# Designing a minibinder against Type VII secretion system extracellular protein C

A methionine flanked by lysines stands out on the helical surface of the target, the bacterial Type VII secretion system extracellular protein C. The starting design, a 78-residue minibinder, lays two helices joined by an acidic loop along this surface. All structures here are models, and every effect on binding comes from calculation rather than experiment.

Target sequence: MNFNDIETMVKSKFKDIKKHAEEIAHEIEVRSGYLRKAEQYKRLEFNLSIALDDVESTAKDVQTAKSSANKDSVSVKGKAPNTLYIEKRNLMKQKLEMLGEDIDKNKESLQKAKGIAGEKASEYFNKAMN

Starting binder: MSDDVAEIVRELIALIKEYKRLNKKAIAKLSGIKDDEDDDSDEAWDELEDVLDDQLEVQARIRKALEKHIERLEDDDD

The two are predicted to dock like this:
Amino acid sequence: MNFNDIETMVKSKFKDIKKHAEEIAHEIEVRSGYLRKAEQYKRLEFNLSIALDDVESTAKDVQTAKSSANKDSVSVKGKAPNTLYIEKRNLMKQKLEMLGEDIDKNKESLQKAKGIAGEKASEYFNKAMN
Amino acid sequence: MSDDVAEIVRELIALIKEYKRLNKKAIAKLSGIKDDEDDDSDEAWDELEDVLDDQLEVQARIRKALEKHIERLEDDDD
């Protein structure tokens, strides 16, 4: 075995080591990207959970307002309500009903969005680990 | 996540905060309205109607933002 054979073998081993290091660096970069996406979707899920809690609290307050408006009967003590007053009151009750329905729909959409964000966070986490 | 998803989340949080302010305003106006207040309650009812209309509009904006966000989430499988 001469110096030329040893030099060729050492250069070949450095080339193989460099190739493996480049492959490892690439895989680390890809897995780090997946972990970053997993973290972003997990933070999104958390923020949507906060938004959902706020909407649920608001929905409860609107239901209380609807109940108070519905329990208020027509005037008593011999005072006849005029037509404009009755129309305004009925319009307000109608708008409170629409508001309650819209809040419930938004709550359902928030629950769906939160669920999707959680699923994507898990998907990217699994990609990073496997 | 992309900048688009983060922007949608900021929009949703801002819209929900606006909705909460309007809701507090609506509850306050409902508490001040009495059935036996005649002409004075007309102005109170008009103000309440404006707040409820604003709340309905903000809810519609929240719904549109959520629909767009869900579409982005479902399409972002690449």
């Amino acid at each position: 075995m001469n110096f030329n054979d040893i030099e060729t073998m050492v250069k070949s081993k450095f080339k193989d080591i460099k190739k493996h290091a480049e492959e490892i660096a690439h895989e680390i970069e890809v897995r780090s990207g997946y972990l970053r996406k997993a973290e972003q979707y997990k933070r999104l899920e958390f923020n949507l959970s906060i938004a959902l809690d706020d909407v649920e609290s608001t929905a409860k307050d609107v239901q209380t307002a609807k109940s108070s408006a519905n329990k208020d009967s027509v005037s008593v003590k011999g005072k006849a309500p005029n037509t404009l007053y009755i129309e305004k009151r009925n319009l307000m009750k109608q708008k409170l009903e629409m508001l309650g329905e819209d809040i419930d729909k938004n709550k359902e959409s928030l629950q769906k969005a939160k669920g999707i964000a959680g699923e994507k966070a898990s998907e990217y986490f699994n990609k990073a680990m496997n | 996540m992309s900048d688009d998803v983060a922007e949608i989340v900021r929009e949703l949080i801002a819209l929900i905060k606006e909705y909460k302010r309007l809701n507090k305003k609506a509850i306050a106006k409902l508490s001040g309205i009495k059935d036996d207040e005649d002409d004075d309650s007309d102005e109170a009812w008009d103000e309440l109607e404006d707040v409820l209309d604003d709340q309905l509009e903000v809810q519609a904006r929240i719904r549109k933002a959520l629909e767009k966000h869900i579409e982005r989430l479902e399409d972002d499988d690449d």

Each design is compared with the parent, the best binder up to that point. Substituted residues always belong to the binder, and the partners they contact belong to the target.

## Design 1: L73Y

L73, in helix 2, rests against target Y41 and I116, and its backbone hydrogen-bonds to K120. The substitution is annotated as affinity-reducing in the prediction. The variant cannot be placed reliably on the target. Tyrosine's hydroxyl may be hard to accommodate at this largely nonpolar contact.

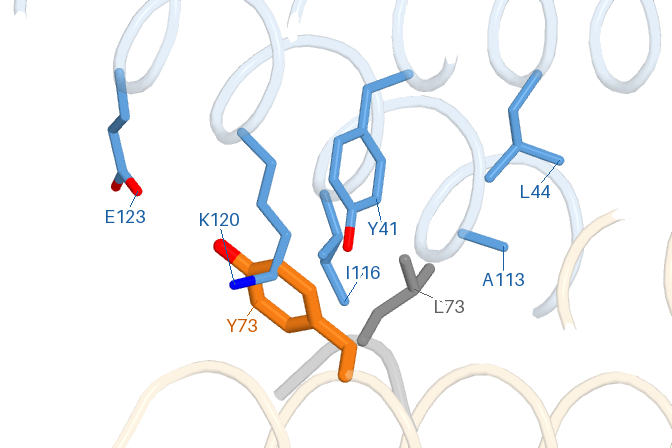
L73Y overlaid on the parent's pose near target Y41, I116 and K120, with the old side chain gray, the new one orange and target residues blue. In every panel, a dashed line is a polar contact in that particular model; a bond that most other predictions lack is treated as absent in the text.

## Design 2: L48I/L52A

Both helix 2 leucines touch target M92, and L52 also reaches K95. Predicted binding drops, and the complex has no dependable model. Branching near the backbone at 48 or lost bulk at 52 could each loosen the cover over M92.

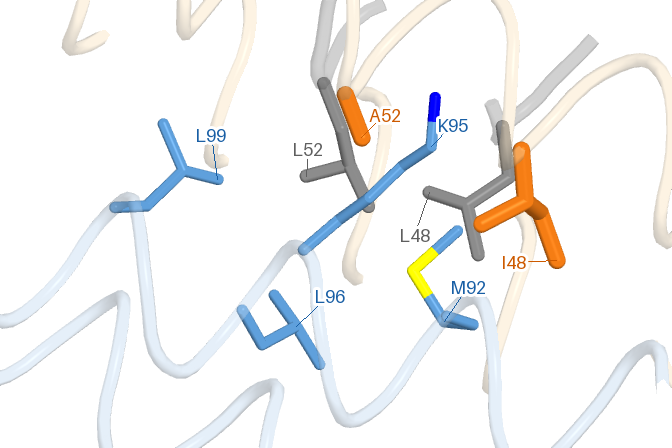
L48I/L52A beside target M92, K95, L96 and L99.

## Design 3: L12M/D42Y/L73F

L12 in helix 1 grazes target L48, loop residue D42 grazes L84, and L73 lies against Y41 and I116. Computed affinity stands about level with the parent's, so the parent stays.

M12 meets target L44, Y42 hydrogen-bonds to N82 and leans on Y85, and F73 contacts Y41, L44 and I116. The pose shifts, however, and binder Y19 leaves target T58, L99 and I103, so gains and losses may cancel. Position 73 can apparently hold a ring without a hydroxyl, at least in this combination.

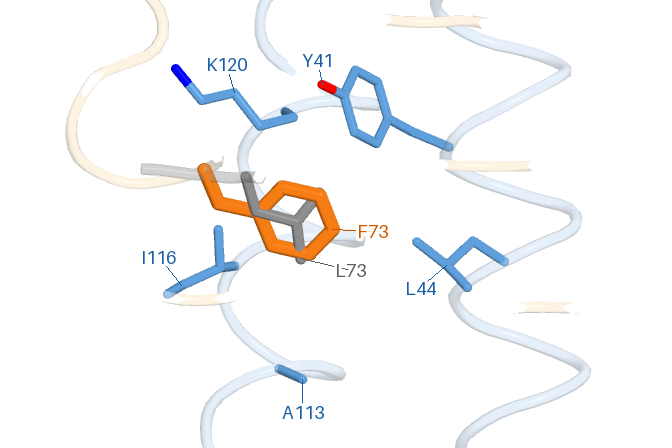
L73F among target Y41, L44, A113, I116 and K120.

## Design 4: D35N/D42G

Both aspartates sit in the loop, where D35 has no lasting partner and D42 only brushes target L84. The pair is flagged as probably tighter in the model, and this design becomes the parent.

Neither new residue adds a contact, and binder N23 and I27 lose target T58 and D61, so contacts do not explain the gain. Less crowded negative charge or a more flexible loop might help.

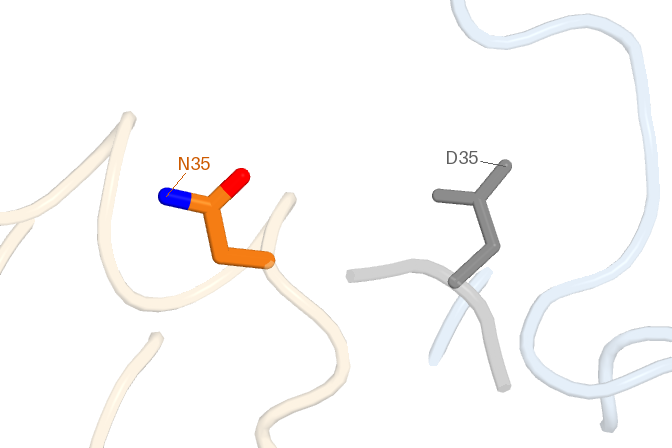
D35N, with the parent overlaid on the new pose and no target residue near enough to draw.

## Design 5: G42E/L48I/L66N

G42 skims target L84, L48 touches M92, and L66 in helix 2 lies against N106, S109 and L110. The predicted annotation is affinity-reducing, and no reliable pose emerges. Asparagine puts a polar group beside target L110, glutamate returns charge to the loop, and L48I recurs from design 2. Any of these could be responsible.

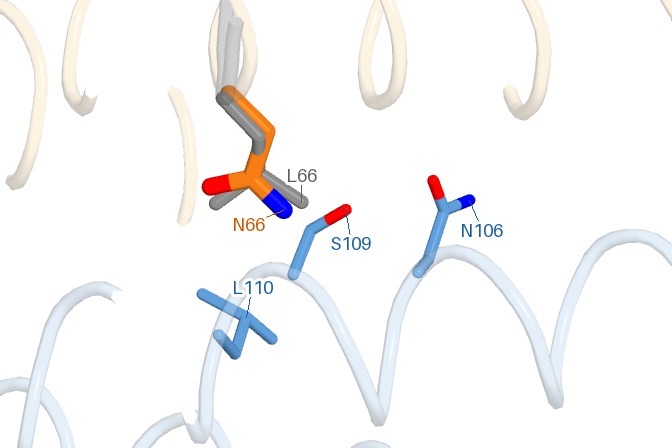
L66N beside target N106, S109 and L110.

## Design 6: K34D

Loop residue K34 forms a salt bridge with target D72 and a hydrogen bond to the backbone of S68. With K34D, modelled binding drops. Aspartate keeps neither interaction, and the return of binder I27 to target D61 does not compensate. The charge reversal probably turns attraction to D72 into repulsion.

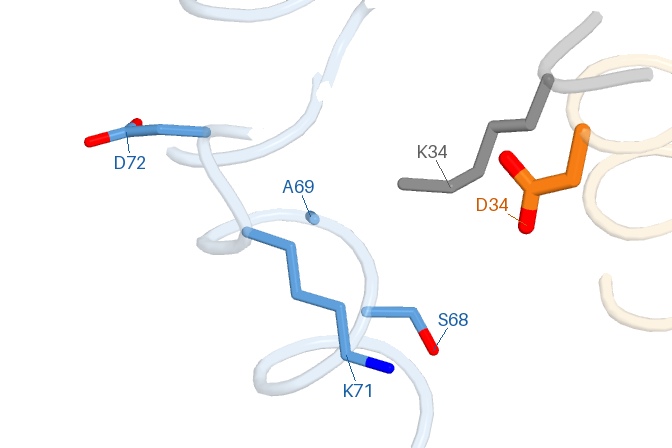
K34D near target S68, K71 and D72.

## Design 7: M1Y

M1, at the binder's N-terminus, touches target Y41. Expected affinity after M1Y is about level with the parent's, and methionine is retained. Tyrosine finds no consistent partner, which suggests that this terminal contact contributes little.

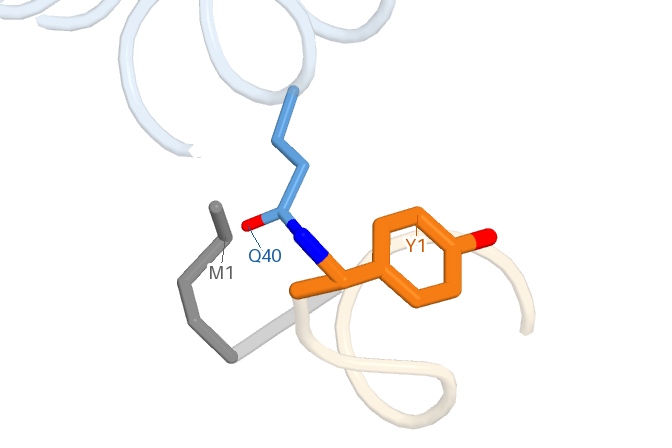
M1Y near target Q40, with the parent overlaid on the new pose.

## Design 8: Y19T/Q59L

Y19 in helix 1 spans target T58, L99 and I103. Q59 in helix 2 touches I103 and hydrogen-bonds to N106 through both side chain and backbone. The prediction flags the pair as probably indistinguishable from the parent, which stays.

T19 only just reaches T58. L59 gives up the side-chain hydrogen bond but keeps the backbone one, and contacts L99, D102 and I103. Leucine may supply the nonpolar cover that tyrosine vacates.

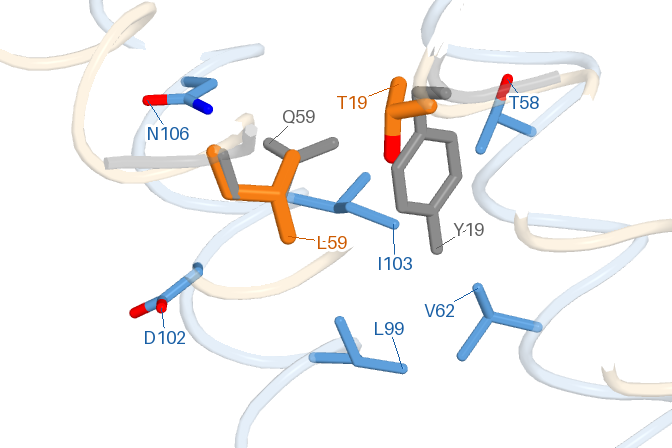
Y19T/Q59L among target T58, L99, D102, I103 and N106.

## Design 9: V9F

V9 in helix 1 contacts target L44. The substitution is annotated as strongly affinity-enhancing in the model, and it is carried forward.

F9 lies against target N47. Elsewhere, binder V5 gains Y41, I27 gains D61 and E37 gains S75, while H69 loses L44. The larger ring plausibly fills space that valine leaves open and reseats helix 1.

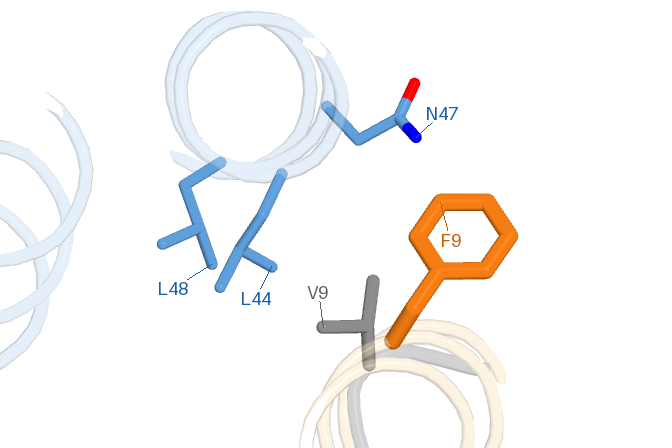
V9F beside target L44, N47 and L48.

## Design 10: D39F

Loop residue D39 makes only glancing contact with target L84. Given D39F, computed binding drops. F39 scarcely reaches Y85, while binder D38 loses its salt bridge to target K77 and E37 loses S75. The ring probably disturbs the loop without finding a surface to bury against.

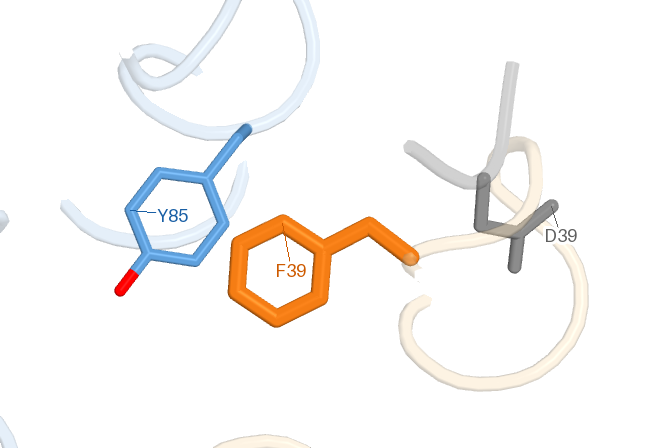
D39F near target Y85, with the parent overlaid on the new pose.

## Design 11: V5N/Q55K

V5 in helix 1 sits against target Y41 and L44, and Q55 in helix 2 against L99. Predicted affinity stands far below the parent's.

N5 falls out of contact, K55 still touches L99, and binder Q59 loses a hydrogen bond to target N106. Both a lost nonpolar contact and a new positive charge near a leucine could be costly, and their shares cannot be separated.

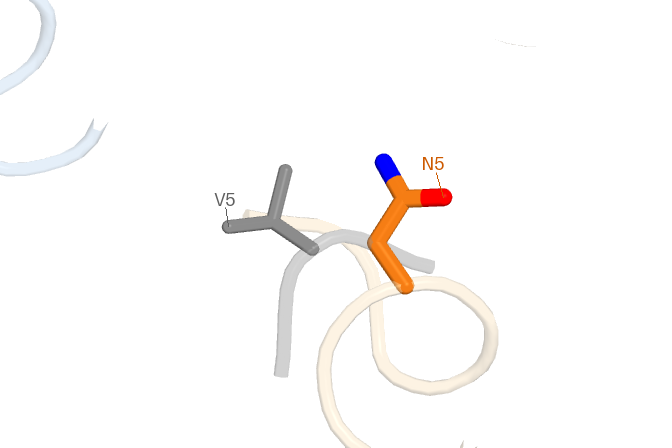
V5N, with the parent overlaid on the new pose and no target residue within drawing range.

## Design 12: E49F

E49 in helix 2 forms salt bridges with target K88 and K95. The model flags E49F as probably tighter, making this design the parent.

F49 nestles among K88, L91, M92 and K95. Lysines have long hydrocarbon stems, which here join leucine and methionine in a nonpolar patch. Covering it seems worth more than the salt bridges, even though binder L52 loses target M92 and D38 loses K77.

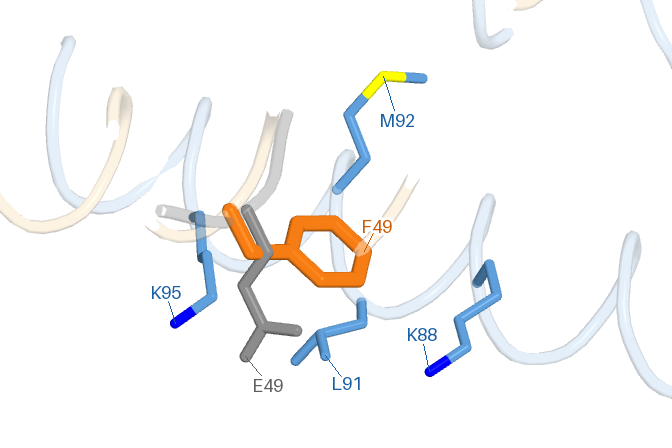
E49F among target K88, L91, M92 and K95.

## Design 13: I62P

I62, within helix 2, contacts target N106. The predicted annotation is strongly affinity-reducing, and the binder no longer docks convincingly. Proline lacks the backbone hydrogen that a helix needs, so it probably distorts a stretch carrying much of the interface.

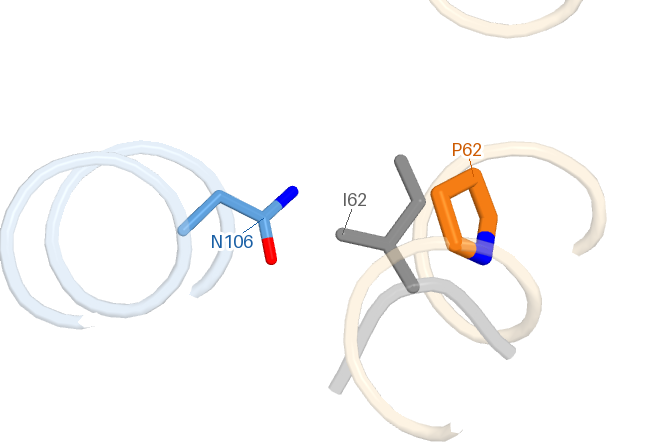
I62P next to target N106.

## Design 14: L12M/F49D/Q55I

L12 lightly touches target L48 and L110, F49 covers the patch around M92, and Q55 meets L99. Modelled binding drops with these substitutions.

M12 contacts L110 and I55 keeps L99, but D49 holds only a salt bridge to K95. Binder Q59 also loses I103 and its backbone hydrogen bond to N106. Removing the ring is a likely cause, in keeping with design 12, though it is not isolated here.

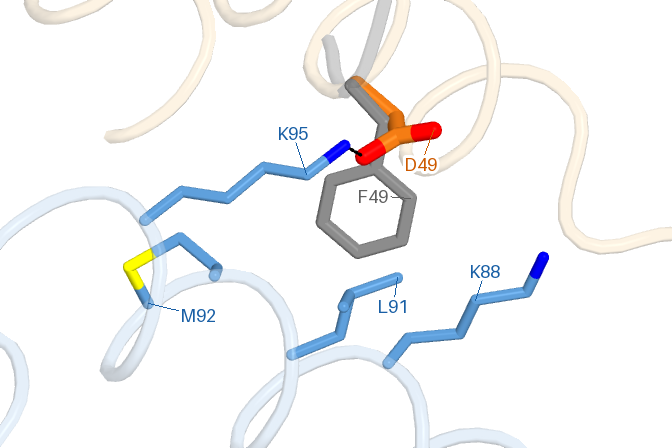
F49D beside target K88, L91, M92 and K95.

## Design 15: K20M/I27K/H69F

In helix 1, K20 forms a salt bridge with target D54 and I27 touches D61. H69 in helix 2 has no stable partner. Expected affinity stands above the parent's, and all three substitutions are kept.

M20 stays against D54 without the charge pairing, K27 adds a salt bridge to D61, and F69 contacts L44, L48 and A113. Binder M1 gains target Q40 and L44 as V5 leaves L44. The new charge pair and the nonpolar ring both suit their surroundings, but no single substitution can be credited.

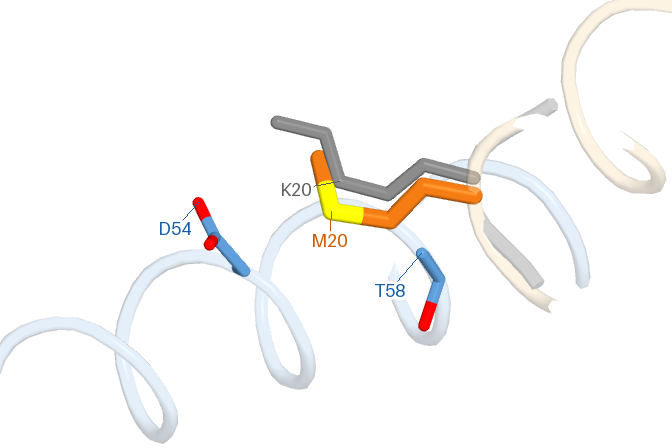
K20M beside target D54 and T58.

## Design 16: D40Q

Loop residue D40 lies at the edge of contact with target L84. D40Q is flagged as probably indistinguishable in predicted binding and is not adopted. Glutamine merely brushes N82 and L84, so the position appears peripheral.

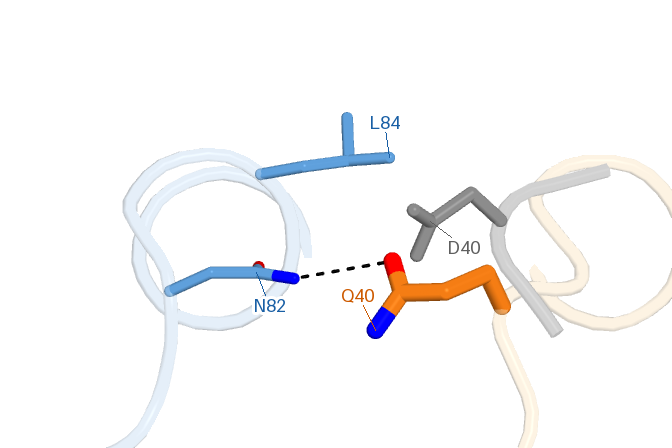
D40Q near target N82 and L84.

## Design 17: D53G

D53 in helix 2 forms a salt bridge with target K95. The computed annotation is roughly affinity-neutral, and the parent stands.

Glycine makes no contact. Binder F49 and L52 also lose K95 and D46 loses its bridge to K88, while D78 gains a backbone hydrogen bond to K37. The salt bridges on this side seem to add little.

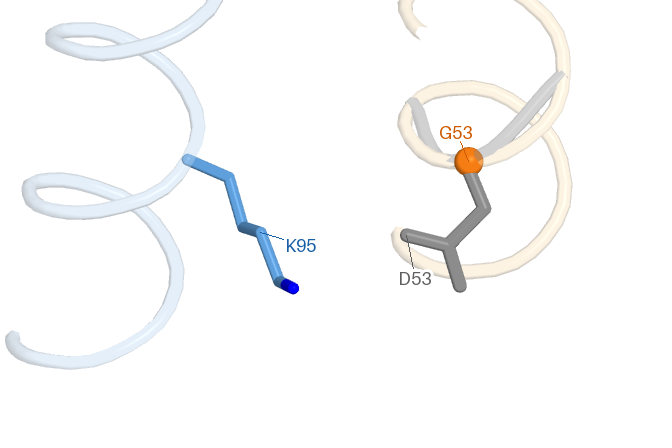
D53G next to target K95.

## The resulting binder

Design 15 is the best overall, carrying V9F/K20M/I27K/D35N/D42G/E49F/H69F. Its interface is modelled with confidence, and its predicted binding is far stronger than that of the starting design.

Final binder: MSDDVAEIFRELIALIKEYMRLNKKAKAKLSGIKNDEDDDSGEAWDELFDVLDDQLEVQARIRKALEKFIERLEDDDD

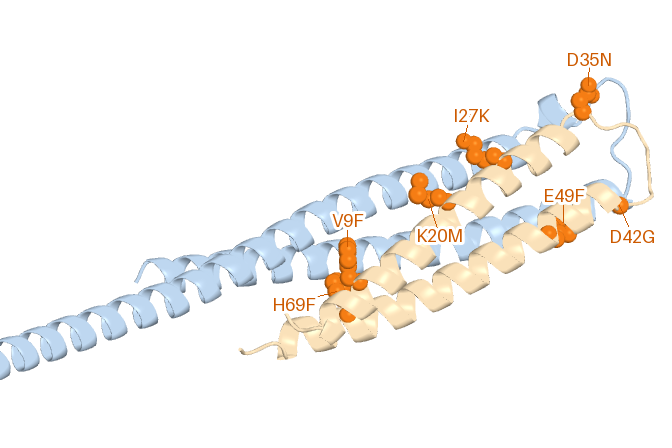
The final complex, with the target pale blue, the binder pale orange and side chains that differ from the start as orange spheres.

## What the target wants

The predictions favor large nonpolar side chains on two target patches. Around target L44, N47 and L48, binder F9 gives a large gain on its own, and F69 joins it as part of a favorable combination. Around target M92 and the stems of K88 and K95, binder F49 does better than an acid, with W45, L48 and L52 alongside.

In the final model, binder Y19, Q55, L56 and Q59 cover target L99 and I103, while L66, I70 and L73 continue the nonpolar stripe over L110, A113 and I116. Among polar contacts, binder Q59 hydrogen-bonds to target N106 and K27 pairs with D61. Lysine is preferred to aspartate at binder position 34, near target D72, whereas positions 1, 40 and 53 tolerate the changes tried.

The predictions disfavor proline within helix 2, tyrosine at 73 and phenylalanine at loop position 39. They also caution against polar residues at 5 or 66, lysine at 55 and reshaping the leucines at 48 and 52, although those changes appear only in combinations.